# Mutating a minibinder against an AsnC family regulator

The target, an AsnC family transcriptional regulator from Rhodobacterales (possibly one domain of it): MNCVFVQIRCRPGTAYRVAGDIALREIHSELYSTSGEYDLLLKIYIPKEEDTGKFINDNLLDIDGIERTLTTLTFRAF

The starting minibinder, 90 residues long: GLEDVKVEEVVEMQLKTGEKLRIEITARAGKKYSAEEEKEMALDFIKENITLTEEELEKIRQALQKVVDLMKEKGVKKIPLELTIHLENN

Predicted structure:
């Protein structure tokens, strides 16, 4: 399993519904509301050798209200 | 001293799959792996996690090789590489 972080920008007024929809998918280890350019921060583990972009597309991008995602892959932990 | 040597490089590209990829590469002097070994480990990690065309992969390989070459020019043979890898969807 590889750990990635996803920052999610939501359309105005949709963040709580998007967070609820993500929670129902049961794909995350942690989900937070954030301030600034993005509304939500999602920590997920993706199966090894699975394409990260495909995983995000298949499991997140069909949720109504998501405008933008920024996924950060982690290479080395300290 | 050589322990303060640092090289940074950035690769940005629009992937055929639609995402915008950004890789920030930082190399510092280290003790464990050669620069060439670290480059290969970084390439293996990227290939495991992101589907890339040969052209896209070659651009990343060239950036990593540039970092390795610059560290060698500065007299550093062993490095850790640090990667920050971003995939953006709009």
């Amino acid at each position: 399993m590889n750990c990635v972080f996803v920052q999610i920008r939501c359309r105005p007024g949709t963040a709580y519904r998007v967070a609820g929809d993500i929670a129902l998918r049961e794909i995350h280890s942690e989900l937070y509301s954030t301030s600034g350019e993005y509304d939500l921060l999602l920590k997920i583990y993706i199966p090894k050798e699975e394409d990260t972009g495909k995983f995000i597309n298949d499991n997140l991008l069909d949720i109504d209200g998501i405008e933008r995602t920024l996924t950060t892959l982690t290479f080395r932990a300290f | 001293g050589l322990e303060d040597v640092k090289v940074e490089e950035v690769v940005e590209m629009q992937l055929k799959t639609g995402e915008k990829l950004r890789i920030e590469i930082t190399a510092r002097a280290g003790k464990k792996y050669s620069a060439e070994e670290e480059k290969e480990m970084a390439l293996d990690f990227i290939k495991e996690n992101i589907t890339l065309t040969e052209e896209e992969l070659e651009k990343i390989r060239q950036a990593l090789q540039k970092v390795v070459d610059l560290m060698k020019e500065k007299g550093v043979k062993k490095i850790p590489l640090e990667l920050t890898i971003h995939l953006e969807n709009n």

The binder's third strand ran alongside a target strand spanning roughly Arg68 to Ala77. Its first helix lay across the target's Leu73 and Phe75 and reached toward Asp51 and Thr52. All structures and rankings here were computed, and no affinity measurement backs them. Each mutant was built on and compared with the baseline, the best design up to that point.

## Along the paired strands

The first mutant changed alanine 42 to leucine and leucine 81 to tyrosine. Ala42 had grazed the target's Phe75, while Leu81 made a backbone hydrogen bond to its Arg76. The pair ranked lower. Leu42 settled against Phe75, but Tyr81 hardly reached Arg76; either larger side chain could have been responsible.

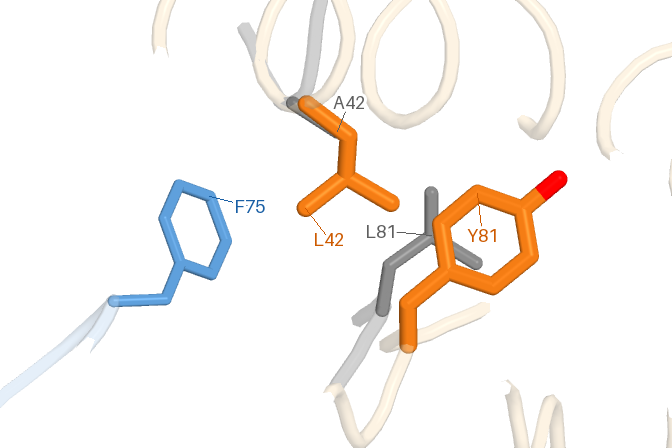
Leucine 81 to tyrosine and alanine 42 to leucine with target Phe75; old side chains are gray, new ones orange and target residues blue. Dashes in these pictures mark polar contacts in a single prediction; a bond that most other predictions lack is treated as absent in the text.

Leucine 87 to alanine shortened a side chain resting on the target's Thr52 and Leu73. This mutant ranked far lower and could not be placed reliably on the target. Alanine probably left a hydrophobic space unfilled.

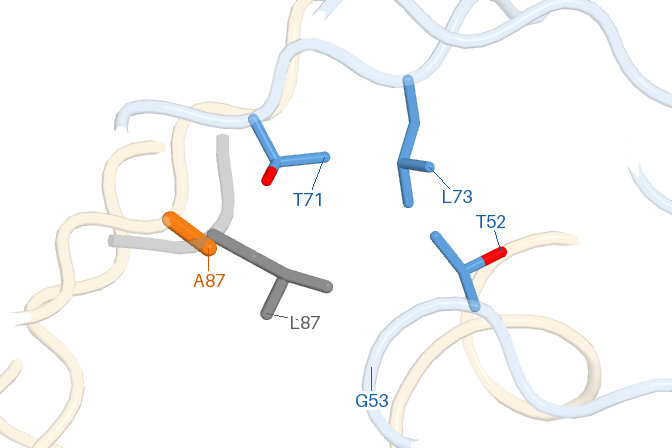
Leucine 87 to alanine, with target Thr52 and Leu73.

Leucine 87 to methionine came with asparagine 89 to valine. Asn89 had touched the target's Leu61 and hydrogen-bonded to its Thr69. The result ranked lower. Met87 kept leucine's contacts, and Val89 kept the backbone pairing but lost the side-chain bond. That loss or methionine's flexibility may have mattered.

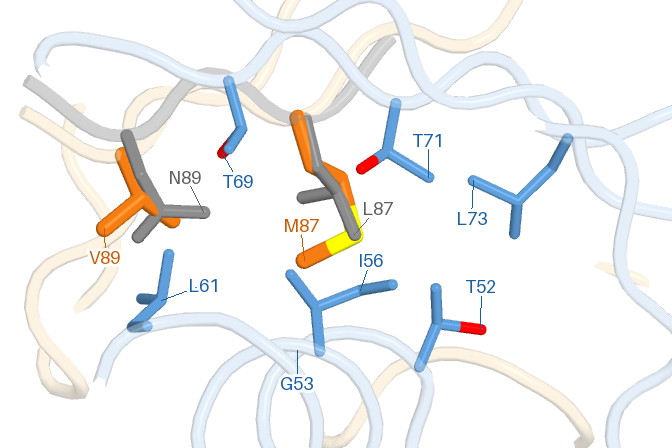
Leucine 87 to methionine and asparagine 89 to valine, with target Thr52, Leu61 and Thr69.

Leucine 81 to alanine, at the backbone bond to the target's Arg76, ranked about level, and the baseline stayed. Ala81 only brushed the target, while the binder's Tyr33 and Glu38 leaned on Arg76, perhaps compensating.

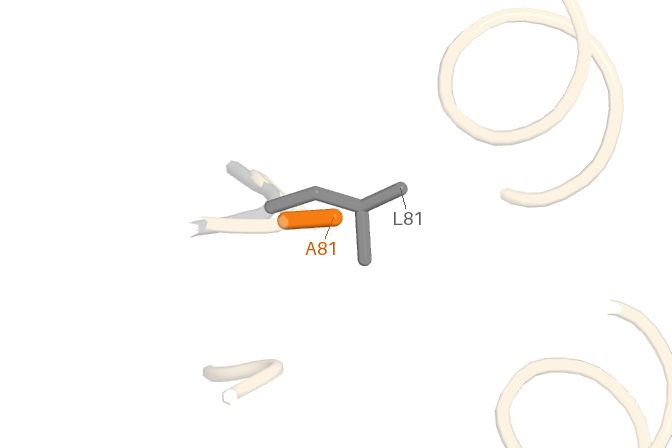
Leucine 81 to alanine, with no target residue near enough to draw.

Leucine 81 to tryptophan and asparagine 89 to leucine altered both ends of the strand, by the target's Arg76 and Thr69. Together they ranked far lower, with no dependable binding geometry. Added bulk or a lost polar group could explain it.

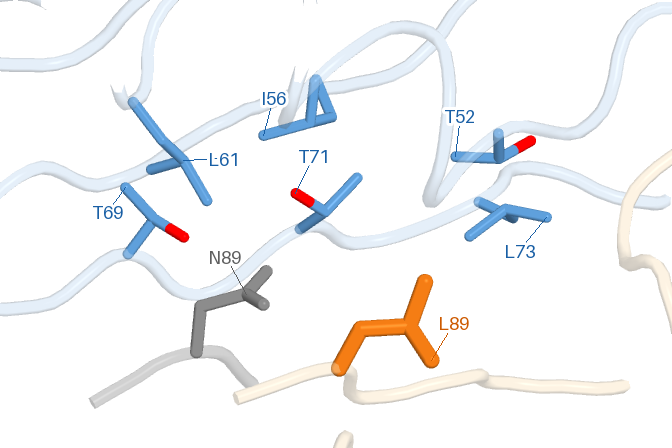
Asparagine 89 to leucine, laid onto the earlier design's pose, with target Ile56, Leu61 and Thr69.

## The helix end and its loop

Asparagine 49 to histidine replaced a residue that hydrogen-bonded to the target's Asn2 and Thr52 and touched Leu73. The ranking hardly moved, and the mutation was not kept. His49 preserved those interactions and also rested against Asn2, apparently an adequate stand-in.

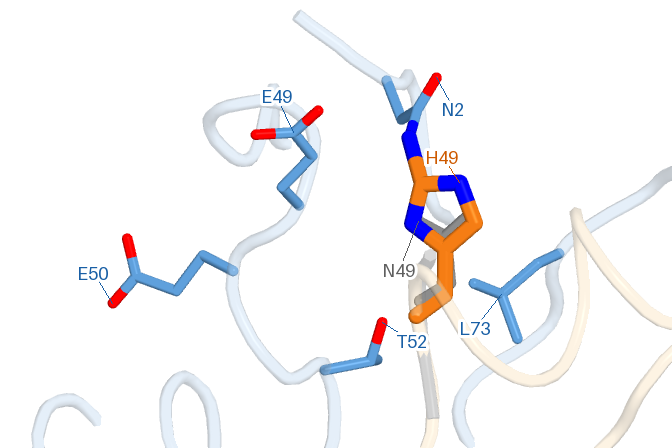
Asparagine 49 to histidine, with target Asn2, Thr52 and Leu73.

The binder's Thr51 held the target's Asp51 through backbone and side-chain hydrogen bonds. Threonine 51 to lysine ranked about the same and was set aside. Lysine kept the backbone bond and lay against Asp51 without forming a salt bridge, suggesting that threonine's hydroxyl was replaceable.

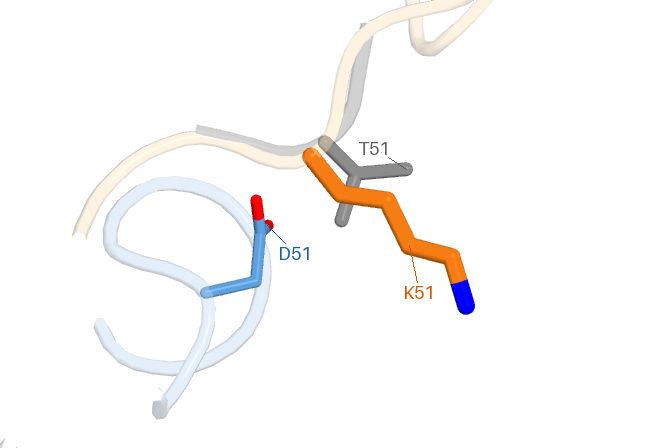
Threonine 51 to lysine, with target Asp51.

## Both faces of the strand

Isoleucine 85 to glutamine changed a residue that met the target's Leu73 through both backbone and side chain. It ranked lower. Both contacts survived, so they did not explain the drop, though a polar amide plausibly suited this greasy patch less well.

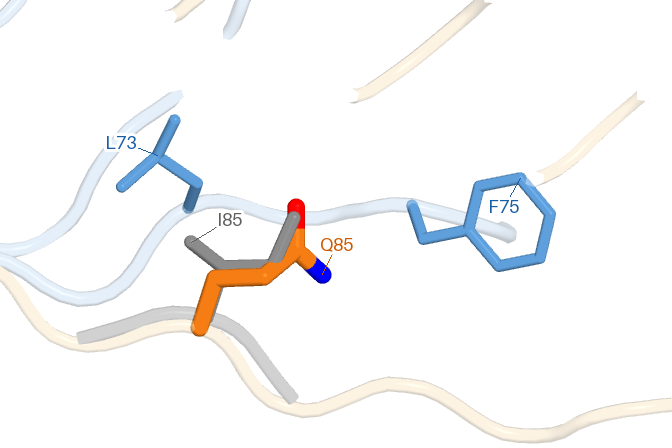
Isoleucine 85 to glutamine, with target Leu73 and Phe75.

Leucine 87 to phenylalanine put a ring where leucine had met the target's Thr52 and Leu73. The mutant ranked lower, and its placement was uncertain. Alongside the alanine result, this suggested that size and shape mattered as well as hydrophobicity.

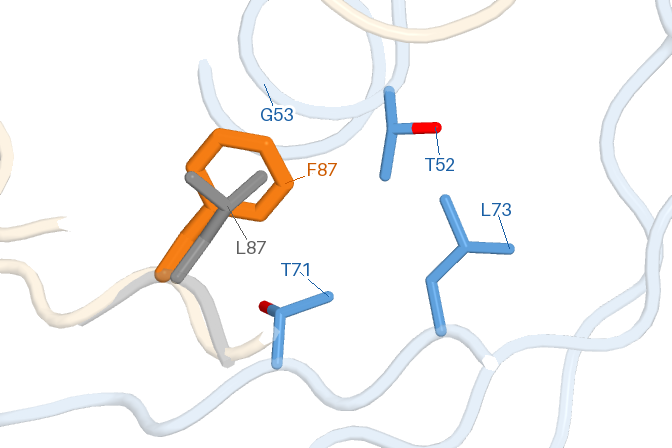
Leucine 87 to phenylalanine, with target Thr52 and Leu73.

On the strand's other face, His86 lay over the target's Leu70 and Thr72. Histidine 86 to glutamine ranked higher and became the baseline. Gln86 kept both contacts and added a hydrogen bond to Thr72, probably because its flexible amide could reach where the ring could not.

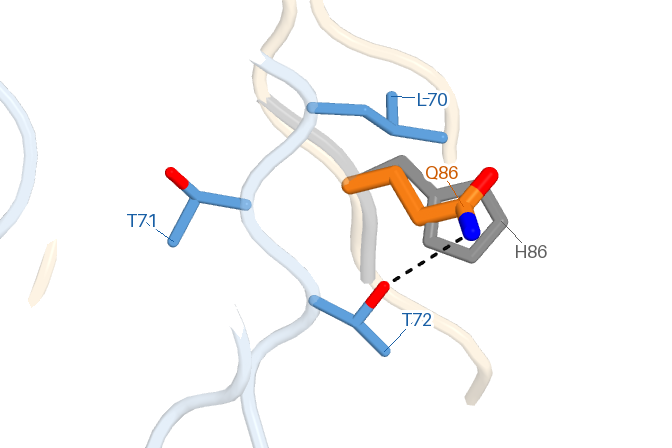
Histidine 86 to glutamine, with target Leu70 and Thr72.

Next came phenylalanine 45 to valine with glutamate 88 to valine. Phe45 had covered the target's Thr74 and Phe75, while Glu88 touched its Leu70 and formed a salt bridge with Arg68. This combination ranked far lower. The Thr74 and Leu70 contacts vanished, as did that bridge and another from binder Glu38 to target Arg76, although Ile85 now reached Phe75. Lost packing and lost charge pairing may both have contributed.

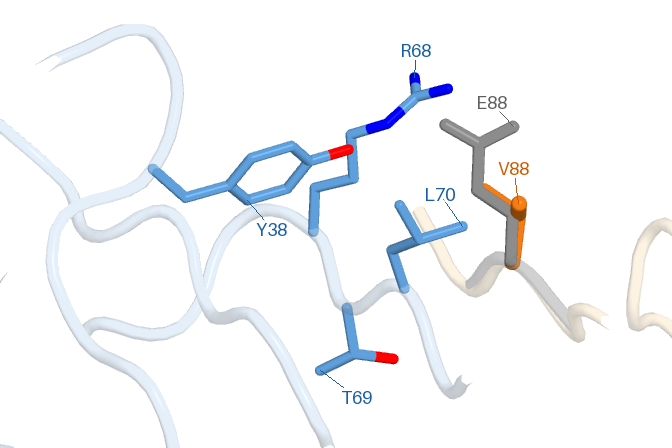
Glutamate 88 to valine, with target Arg68 and Leu70.

Glutamate 88 to tryptophan changed only the partner of the target's Arg68, and it ranked lower. Trp88 rested on Leu70, but the salt bridge and Gln86's bond to Thr72 were gone. An aromatic surface seemed a poor exchange for a complementary charge.

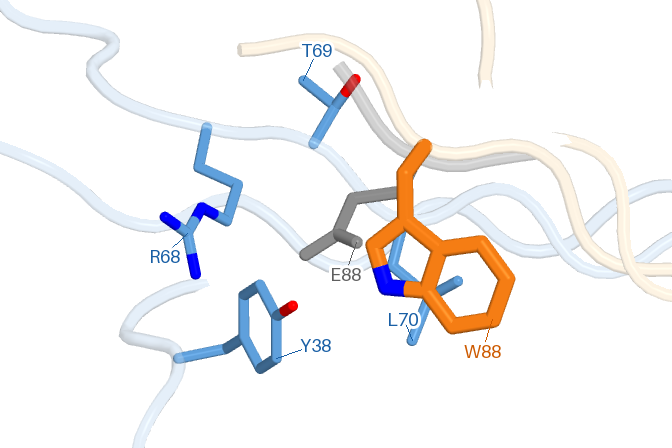
Glutamate 88 to tryptophan, with target Tyr38, Arg68 and Leu70.

## The two ends of the interface

Asparagine 89 to glutamine lengthened the side chain beside the target's Leu61 and Thr69 by one carbon. It ranked higher and was carried forward. Gln89 traded the side-chain bond to Thr69 for one to the backbone of Gly53, and nestled against Gly53, Ile56 and Leu61. The extra reach likely let it engage the target's helix.

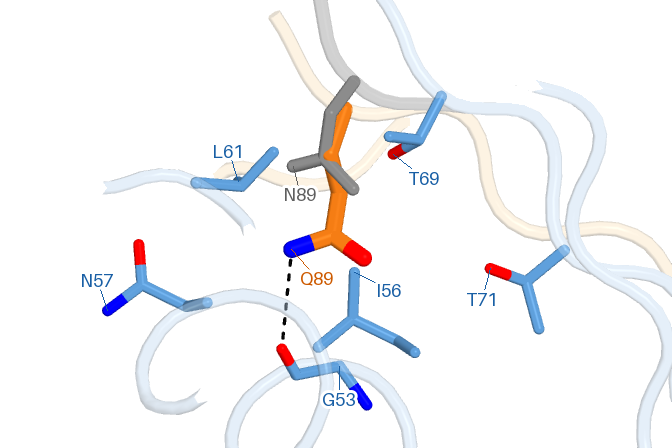
Asparagine 89 to glutamine, with target Gly53, Ile56 and Leu61.

Glutamate 38 to valine removed the charge paired with the target's Arg76, while glutamine 89 to asparagine shortened the residue touching its Gly53. The mutant ranked lower. Val38 met the target's Ala77, and the binder's Lys32 and Tyr33 reached Phe78, but Asn89 lost Gly53 and Ile56. Given the previous result, the reversion was the likelier cause.

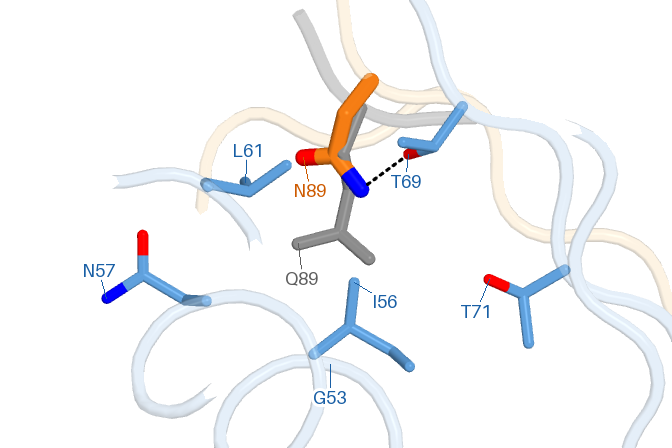
Glutamine 89 to asparagine, with target Gly53, Ile56 and Thr69.

Glutamate 38 to alanine removed the same charge, this time with leucine 83 to alanine, whose original side chain lay on the target's Phe75. The two ranked about even with the baseline and were not kept. Ala38 made little contact, Ala83 still touched Phe75 and paired with its backbone, and binder Tyr33 met Ala77 and Phe78. Gains and losses may have cancelled.

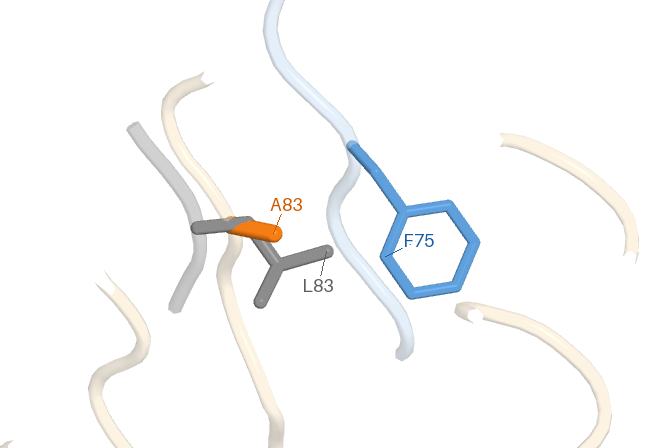
Leucine 83 to alanine, with target Phe75.

Glutamate 19 to threonine and glutamate 48 to proline removed negative charges near the target's Asp51 and Glu49, respectively. This pair ranked lower. Pro48 still touched Glu49, but Thr19 lost glutamate's contact with target Gly53, and binder Asn49 slipped off Leu73. Proline may have strained the helix, outweighing any relief from repulsion, though neither mutation was tested alone.

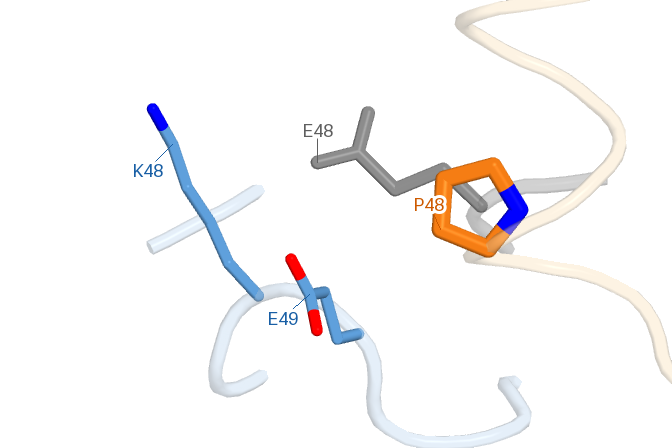
Glutamate 48 to proline, with target Lys48 and Glu49.

Glutamate 38 to alanine was then paired with proline 80 to serine. Glu38 had bridged to the target's Arg76, which Pro80 only skimmed. The mutant ranked higher and became the baseline. Ala38 contributed little contact, but Ser80 met the target's Phe78, Tyr33 lay against Ala77 and Phe78, and Met41 reached Phe75. The mutations may together have let this end settle closer; serine's own share was not isolated.

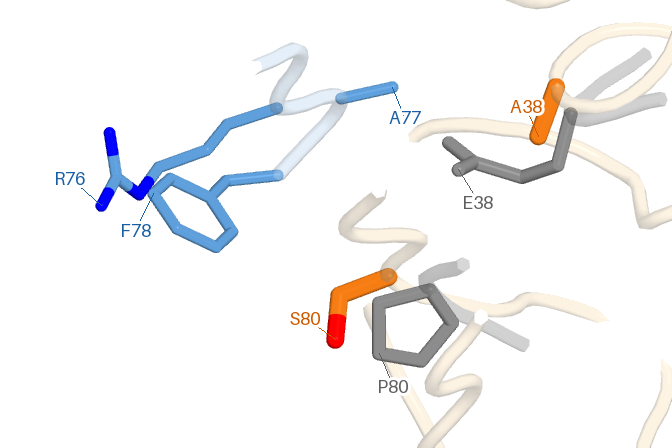
Glutamate 38 to alanine and proline 80 to serine, with target Arg76, Ala77 and Phe78.

## Beside the target's helix

Leucine 87 to phenylalanine recurred on this baseline, where leucine rested on the target's Thr52. It ranked far lower. The ring touched Thr52 and Thr71 and the backbone pairing held, but binder Asn49 lost contact with Leu73, hinting that the bulk displaced its neighbours.

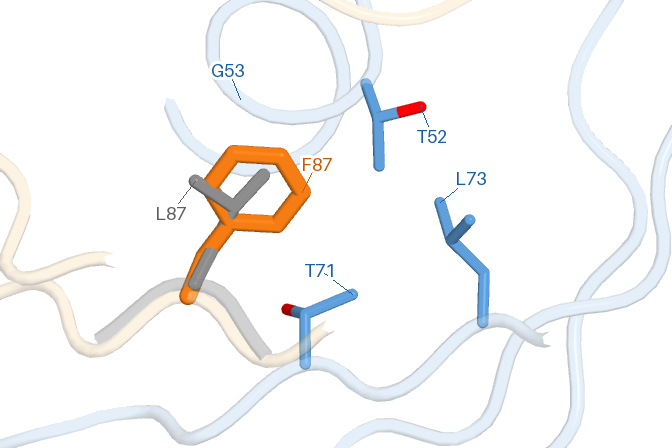
Leucine 87 to phenylalanine, with target Thr52, Thr71 and Leu73.

Glutamine 89 to leucine replaced the amide bonded to the target's Gly53. The result ranked lower. Leu89 still touched Ile56 and Leu61 but no longer engaged Gly53, suggesting that hydrophobic contact alone could not replace the hydrogen bond.

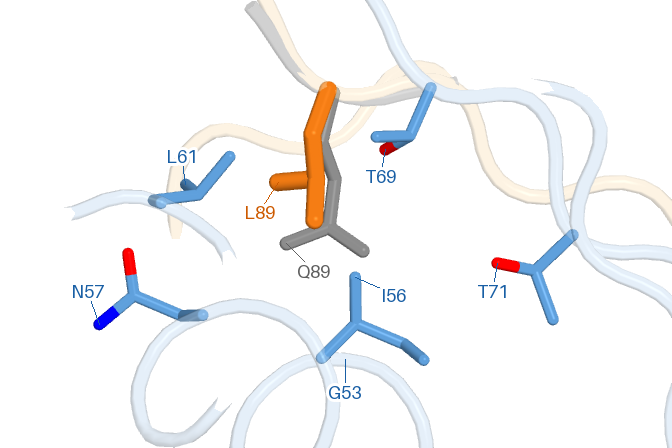
Glutamine 89 to leucine, with target Gly53, Ile56 and Leu61.

## The whole interface

The best design carried glutamate 38 to alanine, proline 80 to serine, histidine 86 to glutamine and asparagine 89 to glutamine. It ranked far higher than the start, with a confidently predicted interface.

Its sequence: GLEDVKVEEVVEMQLKTGEKLRIEITARAGKKYSAEEAKEMALDFIKENITLTEEELEKIRQALQKVVDLMKEKGVKKISLELTIQLEQN

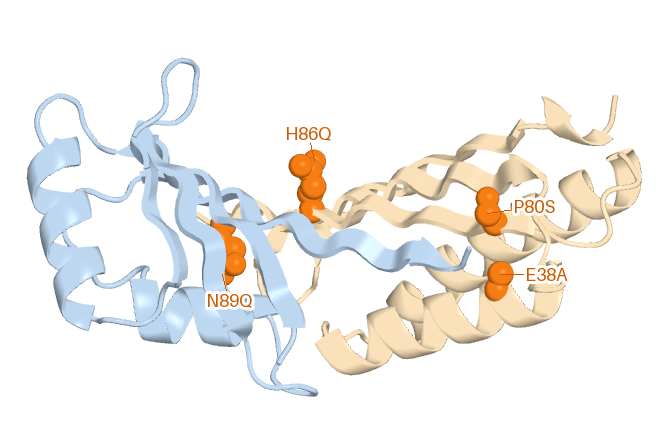
The final complex, with the target pale blue, the binder pale orange and side chains that differ from the start as orange spheres.

The predictions favored a binder strand whose backbone paired with the target from Thr69 to Ala77. On one face, they preferred hydrophobic isoleucine at 85, leucine at 87, and glutamine at 89, long and polar enough to bond to the target's Gly53. On the other, they preferred glutamine at 86 for Thr72 and a negative charge at 88 for Arg68.

The binder's Tyr33, Met41 and Phe45 covered the target's largely hydrophobic stretch from Leu73 to Phe78, and alanine at 38 with serine at 80 was favored as a pair. Binder positions 49 and 51 accepted the polar substitutes tried, and 81 accepted alanine. The predictions argued against alanine or phenylalanine at 87, a polar residue at 85, hydrophobic replacements at 88 or 89 and, less certainly, large aromatics at 81, a smaller residue at 45 or proline at 48.